# A nanobody against a putative pre-16S rRNA nuclease

A glutamine stood at the heart of this site, projecting from a helix into a cluster of the nanobody's tyrosines, with hydrophobic residues to one side and an aspartate to the other. It belonged to a putative pre-16S rRNA nuclease from the Terrabacteria group, of which the sequence below may be one domain. Nothing was measured: all structures and outcomes came from computation.

Target: MIYLGLDLGSKTLGISISDRTSTIATSLDVIRYKDYDDLLESLSKIVIERKVDSFVLGNPINLDGSLSKRSEETFKFKKLLEEKFSKDVYMQDERLSTVEAERILISNDTKRKNRKKVIDKVAATIILQGYLDRSNNEK

Starting nanobody: QVQLVESGGGLVQAGGSLRLSCAASGFTFPIYAAYWYRQAPGKEREWVAAIFLDGSITEYADSVKGRFTISRDNAKNTVYLQMNSLKPEDTAVYYCYVISDNPYWGQGTQVTVSA

Predicted structure:
Amino acid sequence: MIYLGLDLGSKTLGISISDRTSTIATSLDVIRYKDYDDLLESLSKIVIERKVDSFVLGNPINLDGSLSKRSEETFKFKKLLEEKFSKDVYMQDERLSTVEAERILISNDTKRKNRKKVIDKVAATIILQGYLDRSNNEK
Amino acid sequence: QVQLVESGGGLVQAGGSLRLSCAASGFTFPIYAAYWYRQAPGKEREWVAAIFLDGSITEYADSVKGRFTISRDNAKNTVYLQMNSLKPEDTAVYYCYVISDNPYWGQGTQVTVSA
């Protein structure tokens, strides 16, 4: 199965993809978007070209486990993905990822051009890799 | 040029301990996440442990919880796996896997646990 890993930001979507054996995640792209319709159209092209079977969407919950505003918006996006593509969308808890902490540090820094693009791709990759590892471990 | 070199494998009796190291060199971006995987003869590669950027967040496969400890030294750009209470079932080639600007694999180091 091929999974697409997604890290939803306010203006960008970080994207990773699994191999056909659902073992290793790799970075694919970072899409800048105006609205969710624009974003879903861009995703349609990737889903068709890469024959994506399912999505893994990062869930940016607060460190204490409560839902953040980002998490609430992310659940809205989950429903849009399910409606548009008729595919399963699995949620992956991000609070255990140090990449989210680094993204916060970078957002407060003036030297973010090249690093932010790399971090956004890396975040999506870590989200997907965490899902794949846990899923394979539970078997 | 980017390199990952595992070391610290070897032969040990059941109940013994080993410490694996994964030395990273040539990286221009941080190692955002690091992992240990293992592959026993005739088996698929399986995840063992994960550690993230600042070293405070770690995760373990159920089969190694309480016996293995992953750690990292960012000054040395090195990831460790402390393996205690080793069992014959832990016999495998152990691989370091890191996510930086791209994913990277080490070459593997053999761990053999005799009964």

Numbering runs sequentially along each chain and follows no antibody scheme. Initially, binder Y35, Y37 and Y97 surrounded that glutamine, the target's Q129, while binder F29, Y32, A33, F52 and I99 covered a hydrophobic stretch including the target's V118, V122 and I126. Each step made replacements in the template, meaning the best design so far.

## Step 1: F to Y at position 29, P to Q at position 103

After F to Y at position 29 and P to Q at position 103, predicted affinity was far higher, and the variant became the template. In CDR1, Y29 lay against the target's V118, as phenylalanine had. In CDR3, proline had only grazed the target's T26, whereas Q103 packed against T26, S27 and T125 and hydrogen-bonded to S27, including its backbone. An amide suits such a polar strand, although the replacements were not tested separately.

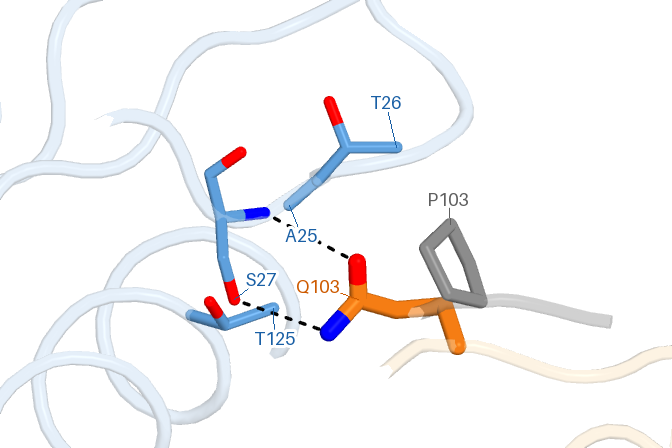
P to Q at position 103 beside target A25, T26, S27 and T125, with the old side chain gray, the new one orange and target residues blue. Each close-up shows one of several predicted models, with close polar atoms joined by dashes; the text goes by what most predictions agree on, which may be fewer bonds.

## Step 2: Y to P at position 35

Y to P at position 35 made predicted binding far weaker, and the template stood. This CDR1 tyrosine had rested on the target's Q129, and the variant had no reliable placement. Proline removes an aromatic ring and constrains the backbone, either of which may have mattered in this setting.

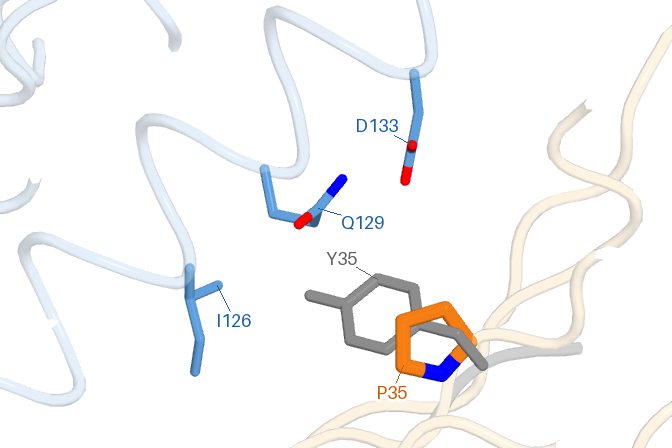
Y to P at position 35, overlaid on the template's pose near target I126, Q129 and D133.

## Step 3: Y to F at position 29, N to D at position 102, Q to P at position 103

With Y to F at position 29, N to D at position 102 and Q to P at position 103, predicted binding was greatly reduced, and all were discarded. No dependable complex emerged. The reversions removed the glutamine that bonded to the target's S27, while D102 added charge where asparagine had made no lasting contact. Their individual effects remained unknown.

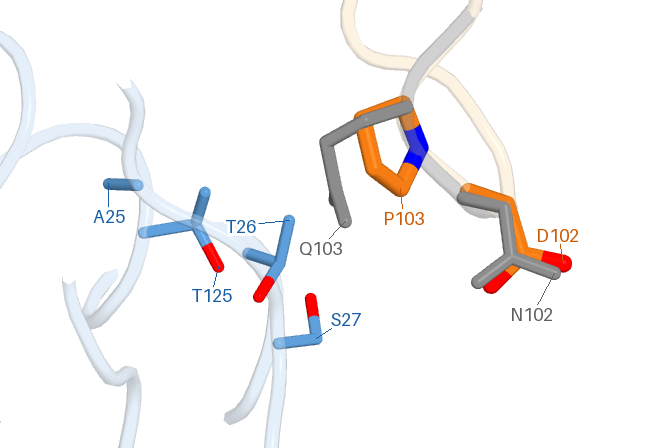
Q to P at position 103 and N to D at position 102, overlaid on the template's pose near target A25, T26, S27 and T125.

## Step 4: I to E at position 99

As for I to E at position 99, the binder was modelled to hold the target more loosely, so isoleucine stayed. From CDR3 it had packed against the target's V122, T125 and I126. Glutamate instead hydrogen-bonded to the backbone of the target's S27, in a different pose. That bond apparently could not repay the lost hydrophobic packing.

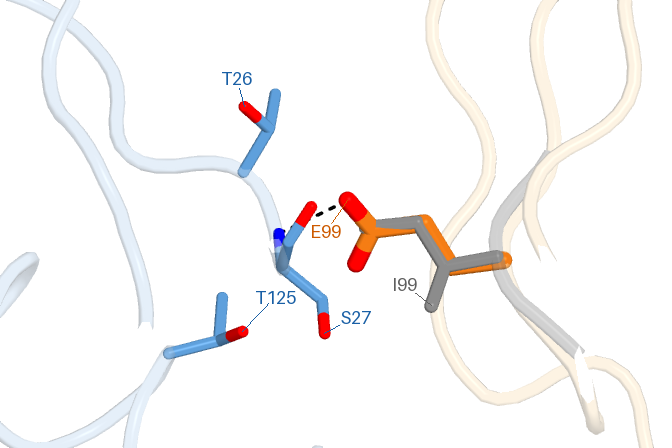
I to E at position 99 near target T26, S27 and T125, with the old binder overlaid on the new pose.

## Step 5: F to Y at position 52

The variant with F to Y at position 52 was predicted to bind better and became the template. Phenylalanine in CDR2 had packed against the target's I126, yet tyrosine only brushed T98 and I126. A hydroxyl might suit a partly exposed position, but the contacts did not explain the gain.

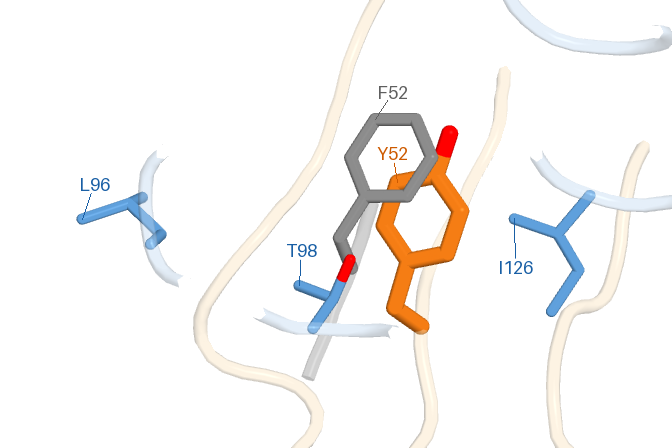
F to Y at position 52 beside target L96, T98 and I126.

## Step 6: Y to W at position 52, Y to R at position 97

The predicted affinity conferred by Y to W at position 52 and Y to R at position 97 fell far short of the template's, and neither was kept. No convincing pose was found. Tryptophan added bulk in CDR2, while arginine displaced a CDR3 tyrosine that had hydrogen-bonded to the backbone of the target's A25. Either could have unsettled the interface.

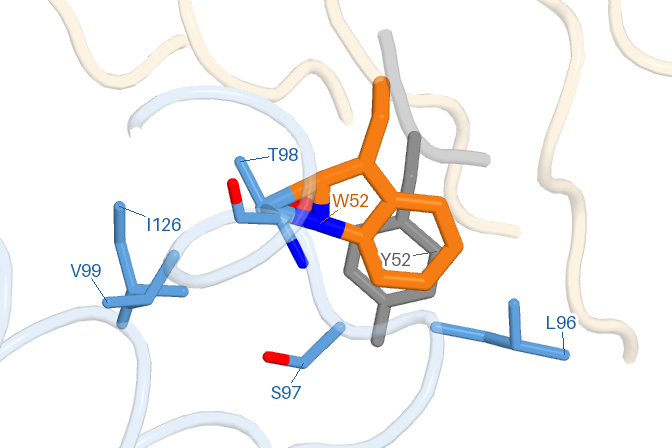
Y to W at position 52 beside target L96, S97, T98, V99 and I126.

## Step 7: Q to Y at position 103

After Q to Y at position 103, computed affinity was far lower, and glutamine was retained. The variant's placement was uncertain. Glutamine's flexible amide can both donate and accept hydrogen bonds, and a bulky ring probably could not reproduce its fit against the target's T26, S27 and T125.

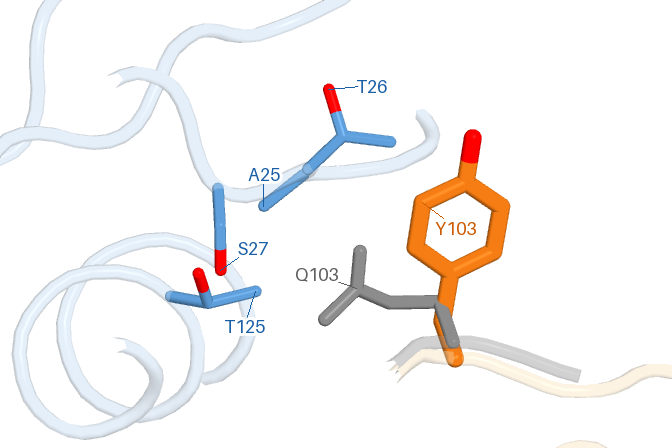
Q to Y at position 103 beside target A25, T26, S27 and T125.

## Step 8: Y to H at position 35

Y to H at position 35 made modelled binding much weaker, leaving the template unchanged. Histidine kept a ring where tyrosine had met the target's Q129, yet yielded no trustworthy complex. A smaller, more polar ring was seemingly no substitute here.

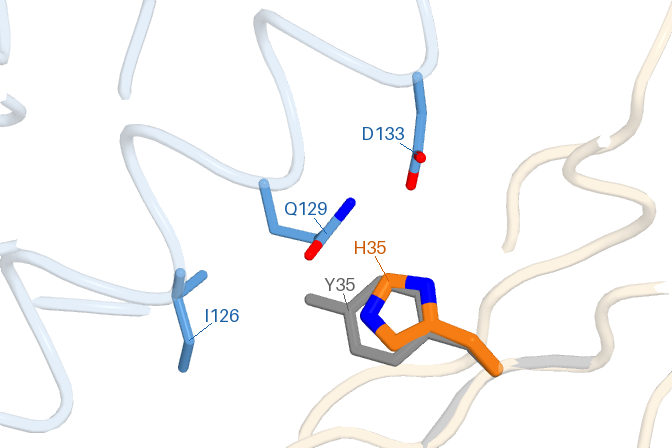
Y to H at position 35, overlaid on the template's pose near target I126, Q129 and D133.

## Step 9: Y to R at position 32, A to L at position 33, Y to L at position 35

With Y to R at position 32, A to L at position 33 and Y to L at position 35, binding was expected to be sharply reduced, and all were dropped. The pose was unresolved. In the template, Y32 had touched the target's E102, I106 and V122, A33 its I126, and Y35 its Q129. Charge near hydrophobic residues, crowding at position 33 or the lost ring at position 35 could each have contributed.

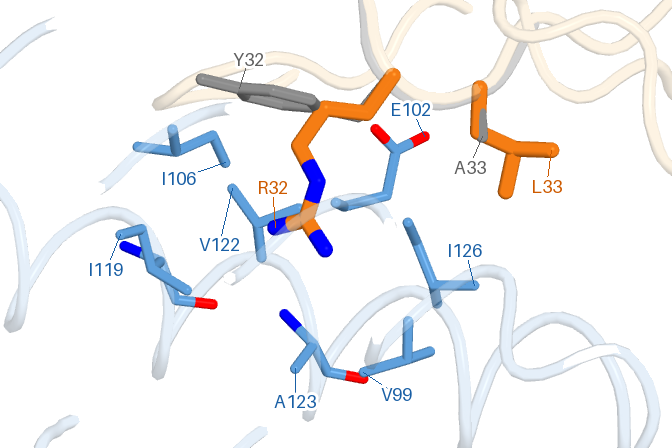
Y to R at position 32 and A to L at position 33, overlaid on the template's pose near target V99, E102, I106, I119, V122, A123 and I126.

## Step 10: Y to D at position 35, I to F at position 57

Given Y to D at position 35 and I to F at position 57, the binder was predicted to hold far more loosely, and the template remained. No credible arrangement appeared. Aspartate might have been repelled by the target's D133, near Q129. Phenylalanine also enlarged a CDR2 residue that had fitted against the target's L96 and T98, so the cause was ambiguous.

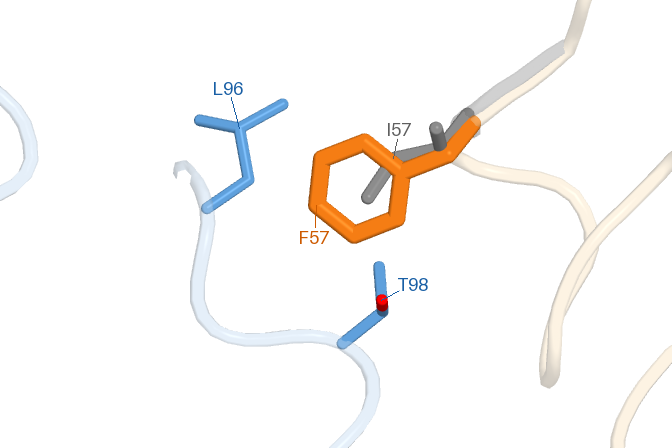
I to F at position 57, overlaid on the template's pose near target L96 and T98.

## Step 11: Y to F at position 29, Y to Q at position 35

The variant with Y to F at position 29 and Y to Q at position 35 was predicted to bind far worse and was set aside. It could not be placed reliably. Position 29, against the target's R115 and V118, lost only a hydroxyl. Losing the ring beside the target's Q129 seemed the larger disturbance, though neither replacement was isolated.

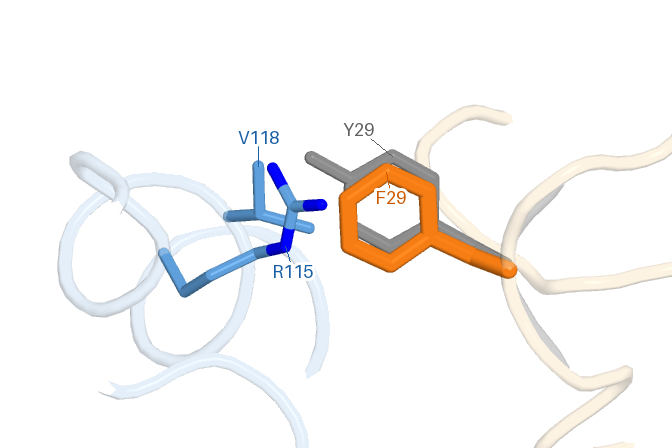
Y to F at position 29, overlaid on the template's pose near target R115 and V118.

## Step 12: Y to L at position 32

The computed affinity conferred by Y to L at position 32 exceeded the template's, and leucine was carried forward. Tyrosine had packed against the target's E102, I106 and V122, while leucine only skimmed L96, I104, V118 and V122. The pose shifted, however: the binder's T28 backbone bonded to the target's N108, Y29 reached T110, and P30 met I104. Although binder Q103 and Y37 gave up some contacts, this reseating of CDR1 plausibly supplied the gain.

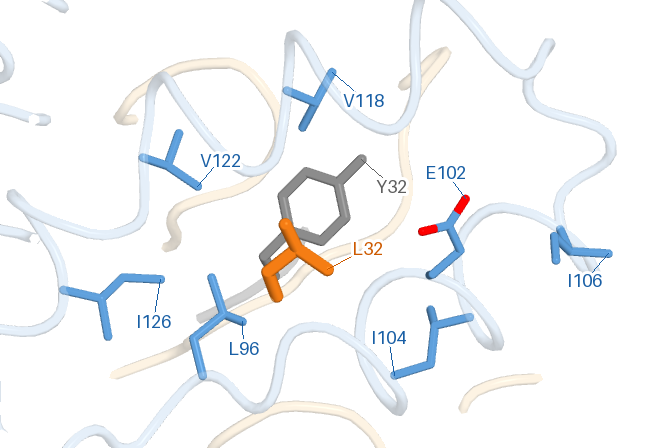
Y to L at position 32 among target L96, E102, I104, I106, V118, V122 and I126.

## Step 13: Y to P at position 35

After Y to P at position 35, now alongside L32, predicted affinity was far lower, and the template stood. Tyrosine had still been resting on the target's Q129, and proline again left the complex undefined. The shifted pose apparently did not suffice to accommodate it.

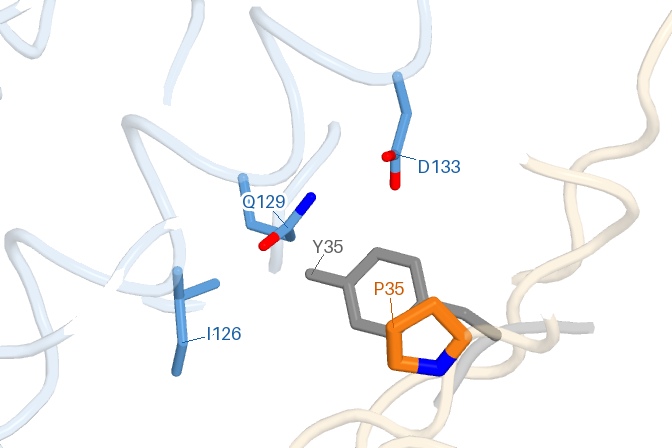
Y to P at position 35 near target I126, Q129 and D133.

## Step 14: P to Q at position 30, Y to F at position 52

P to Q at position 30 with Y to F at position 52 made predicted binding weaker, and neither was adopted. In CDR1, proline had packed against the target's I104, L105 and N108. Glutamine hydrogen-bonded to N108 but left L105, and the binder's T28 lost its backbone bond to N108. F52 kept tyrosine's contacts with the target's R95 and I126, yet reversed the favorable replacement of step 5, so both changes may have counted.

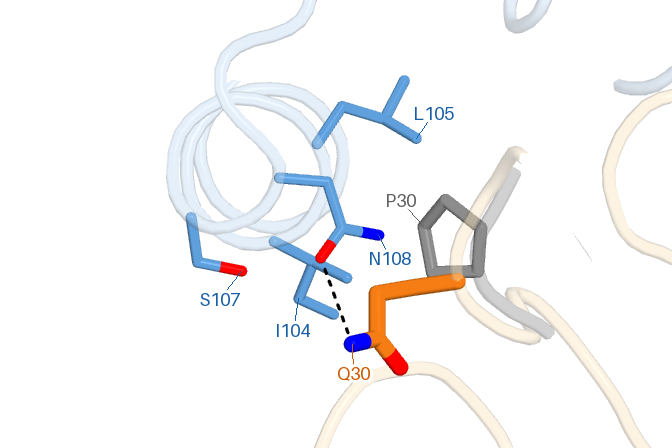
P to Q at position 30 beside target I104, L105, S107 and N108.

## Step 15: Y to D at position 52

With Y to D at position 52, modelled binding was greatly reduced, so tyrosine stayed. Its ring had lain against the target's R95 and I126, whereas aspartate held no persistent contact, despite the arginine's opposite charge. CDR1 also lost contacts with the target's L105, N108 and T110. A short, charged side chain probably could not bridge the gap.

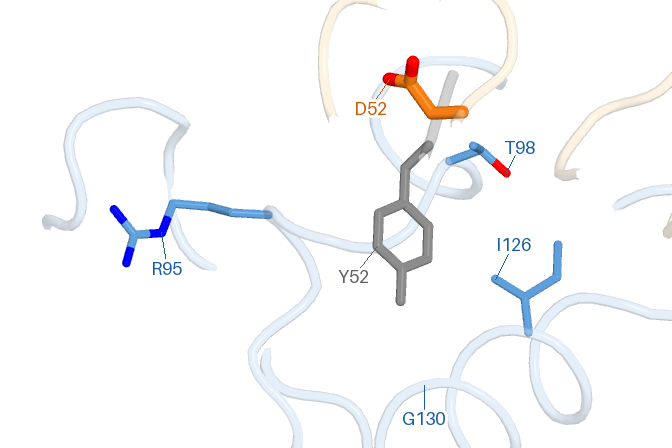
Y to D at position 52 near target R95, T98, I126 and G130.

## Step 16: L to F at position 32, Y to P at position 35, D to N at position 54

Given L to F at position 32, Y to P at position 35 and D to N at position 54, the binder was predicted to hold more tightly, and all were kept. Where leucine had made glancing contacts, F32 packed among the target's A101, L105, V118, V122 and I126. In CDR2, D54 had sat near the target's like-charged E100, while neutral N54 rested on I104. P35 retained contact with the target's Q129, and binder Y37 traded the target's D133 for T23 and I24.

Proline had been strongly disfavored twice on its own, so its acceptability evidently depended on its companions. Fuller packing and relief of repulsion were plausible benefits, but no replacement could be credited alone.

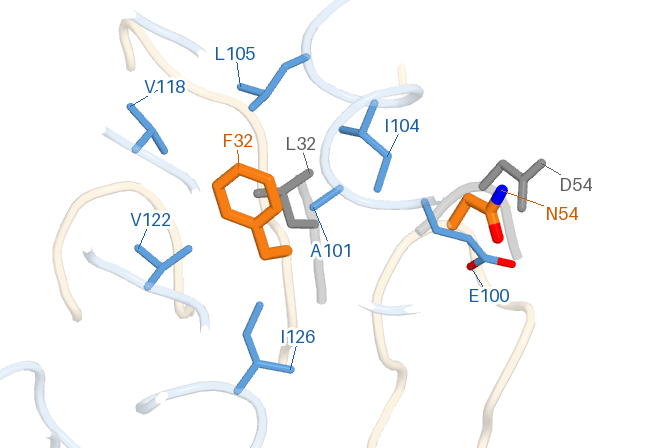
L to F at position 32 and D to N at position 54 among target E100, A101, I104, L105, V118, V122 and I126.

## What the target wanted

Step 16 gave the best design overall, with a confidently modelled interface and far stronger predicted binding than the start. It carried Y29, F32, P35, Y52, N54 and Q103.

Final nanobody: QVQLVESGGGLVQAGGSLRLSCAASGFTYPIFAAPWYRQAPGKEREWVAAIYLNGSITEYADSVKGRFTISRDNAKNTVYLQMNSLKPEDTAVYYCYVISDNQYWGQGTQVTVSA

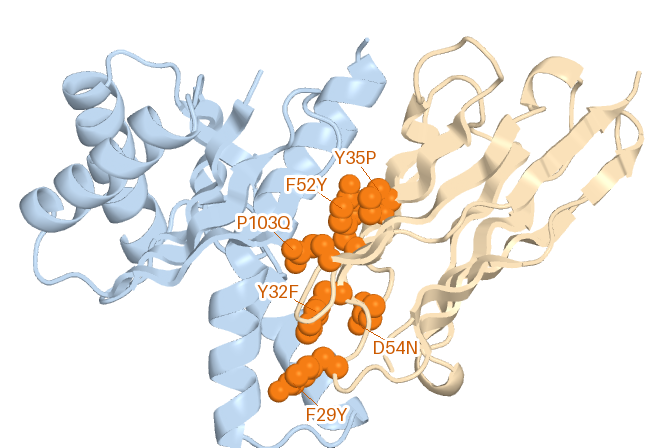
The final complex, with the target pale blue, the binder pale orange and side chains differing from the start as orange spheres.

The predictions favored nonpolar side chains over the target's helical surface from A101 to I126, supplied by binder P30, F32, L53 and I99, with Y29 alongside. At the polar edges they favored well-placed hydrogen bonds: binder Q103 to the target's S27, Y97 to the A25 backbone, and Y37 to Q129. Tyrosine was preferred at position 52, and finally bonded to the target's D133.

They disfavored acidic residues at binder positions 52 and 99, and a bulky ring at 103. A neutral residue at 54, near the target's E100, was part of the best combination. Position 35, against the target's Q129, called for the most caution: every variant lacking its tyrosine fared far worse in prediction, except when proline arrived together with F32 and N54.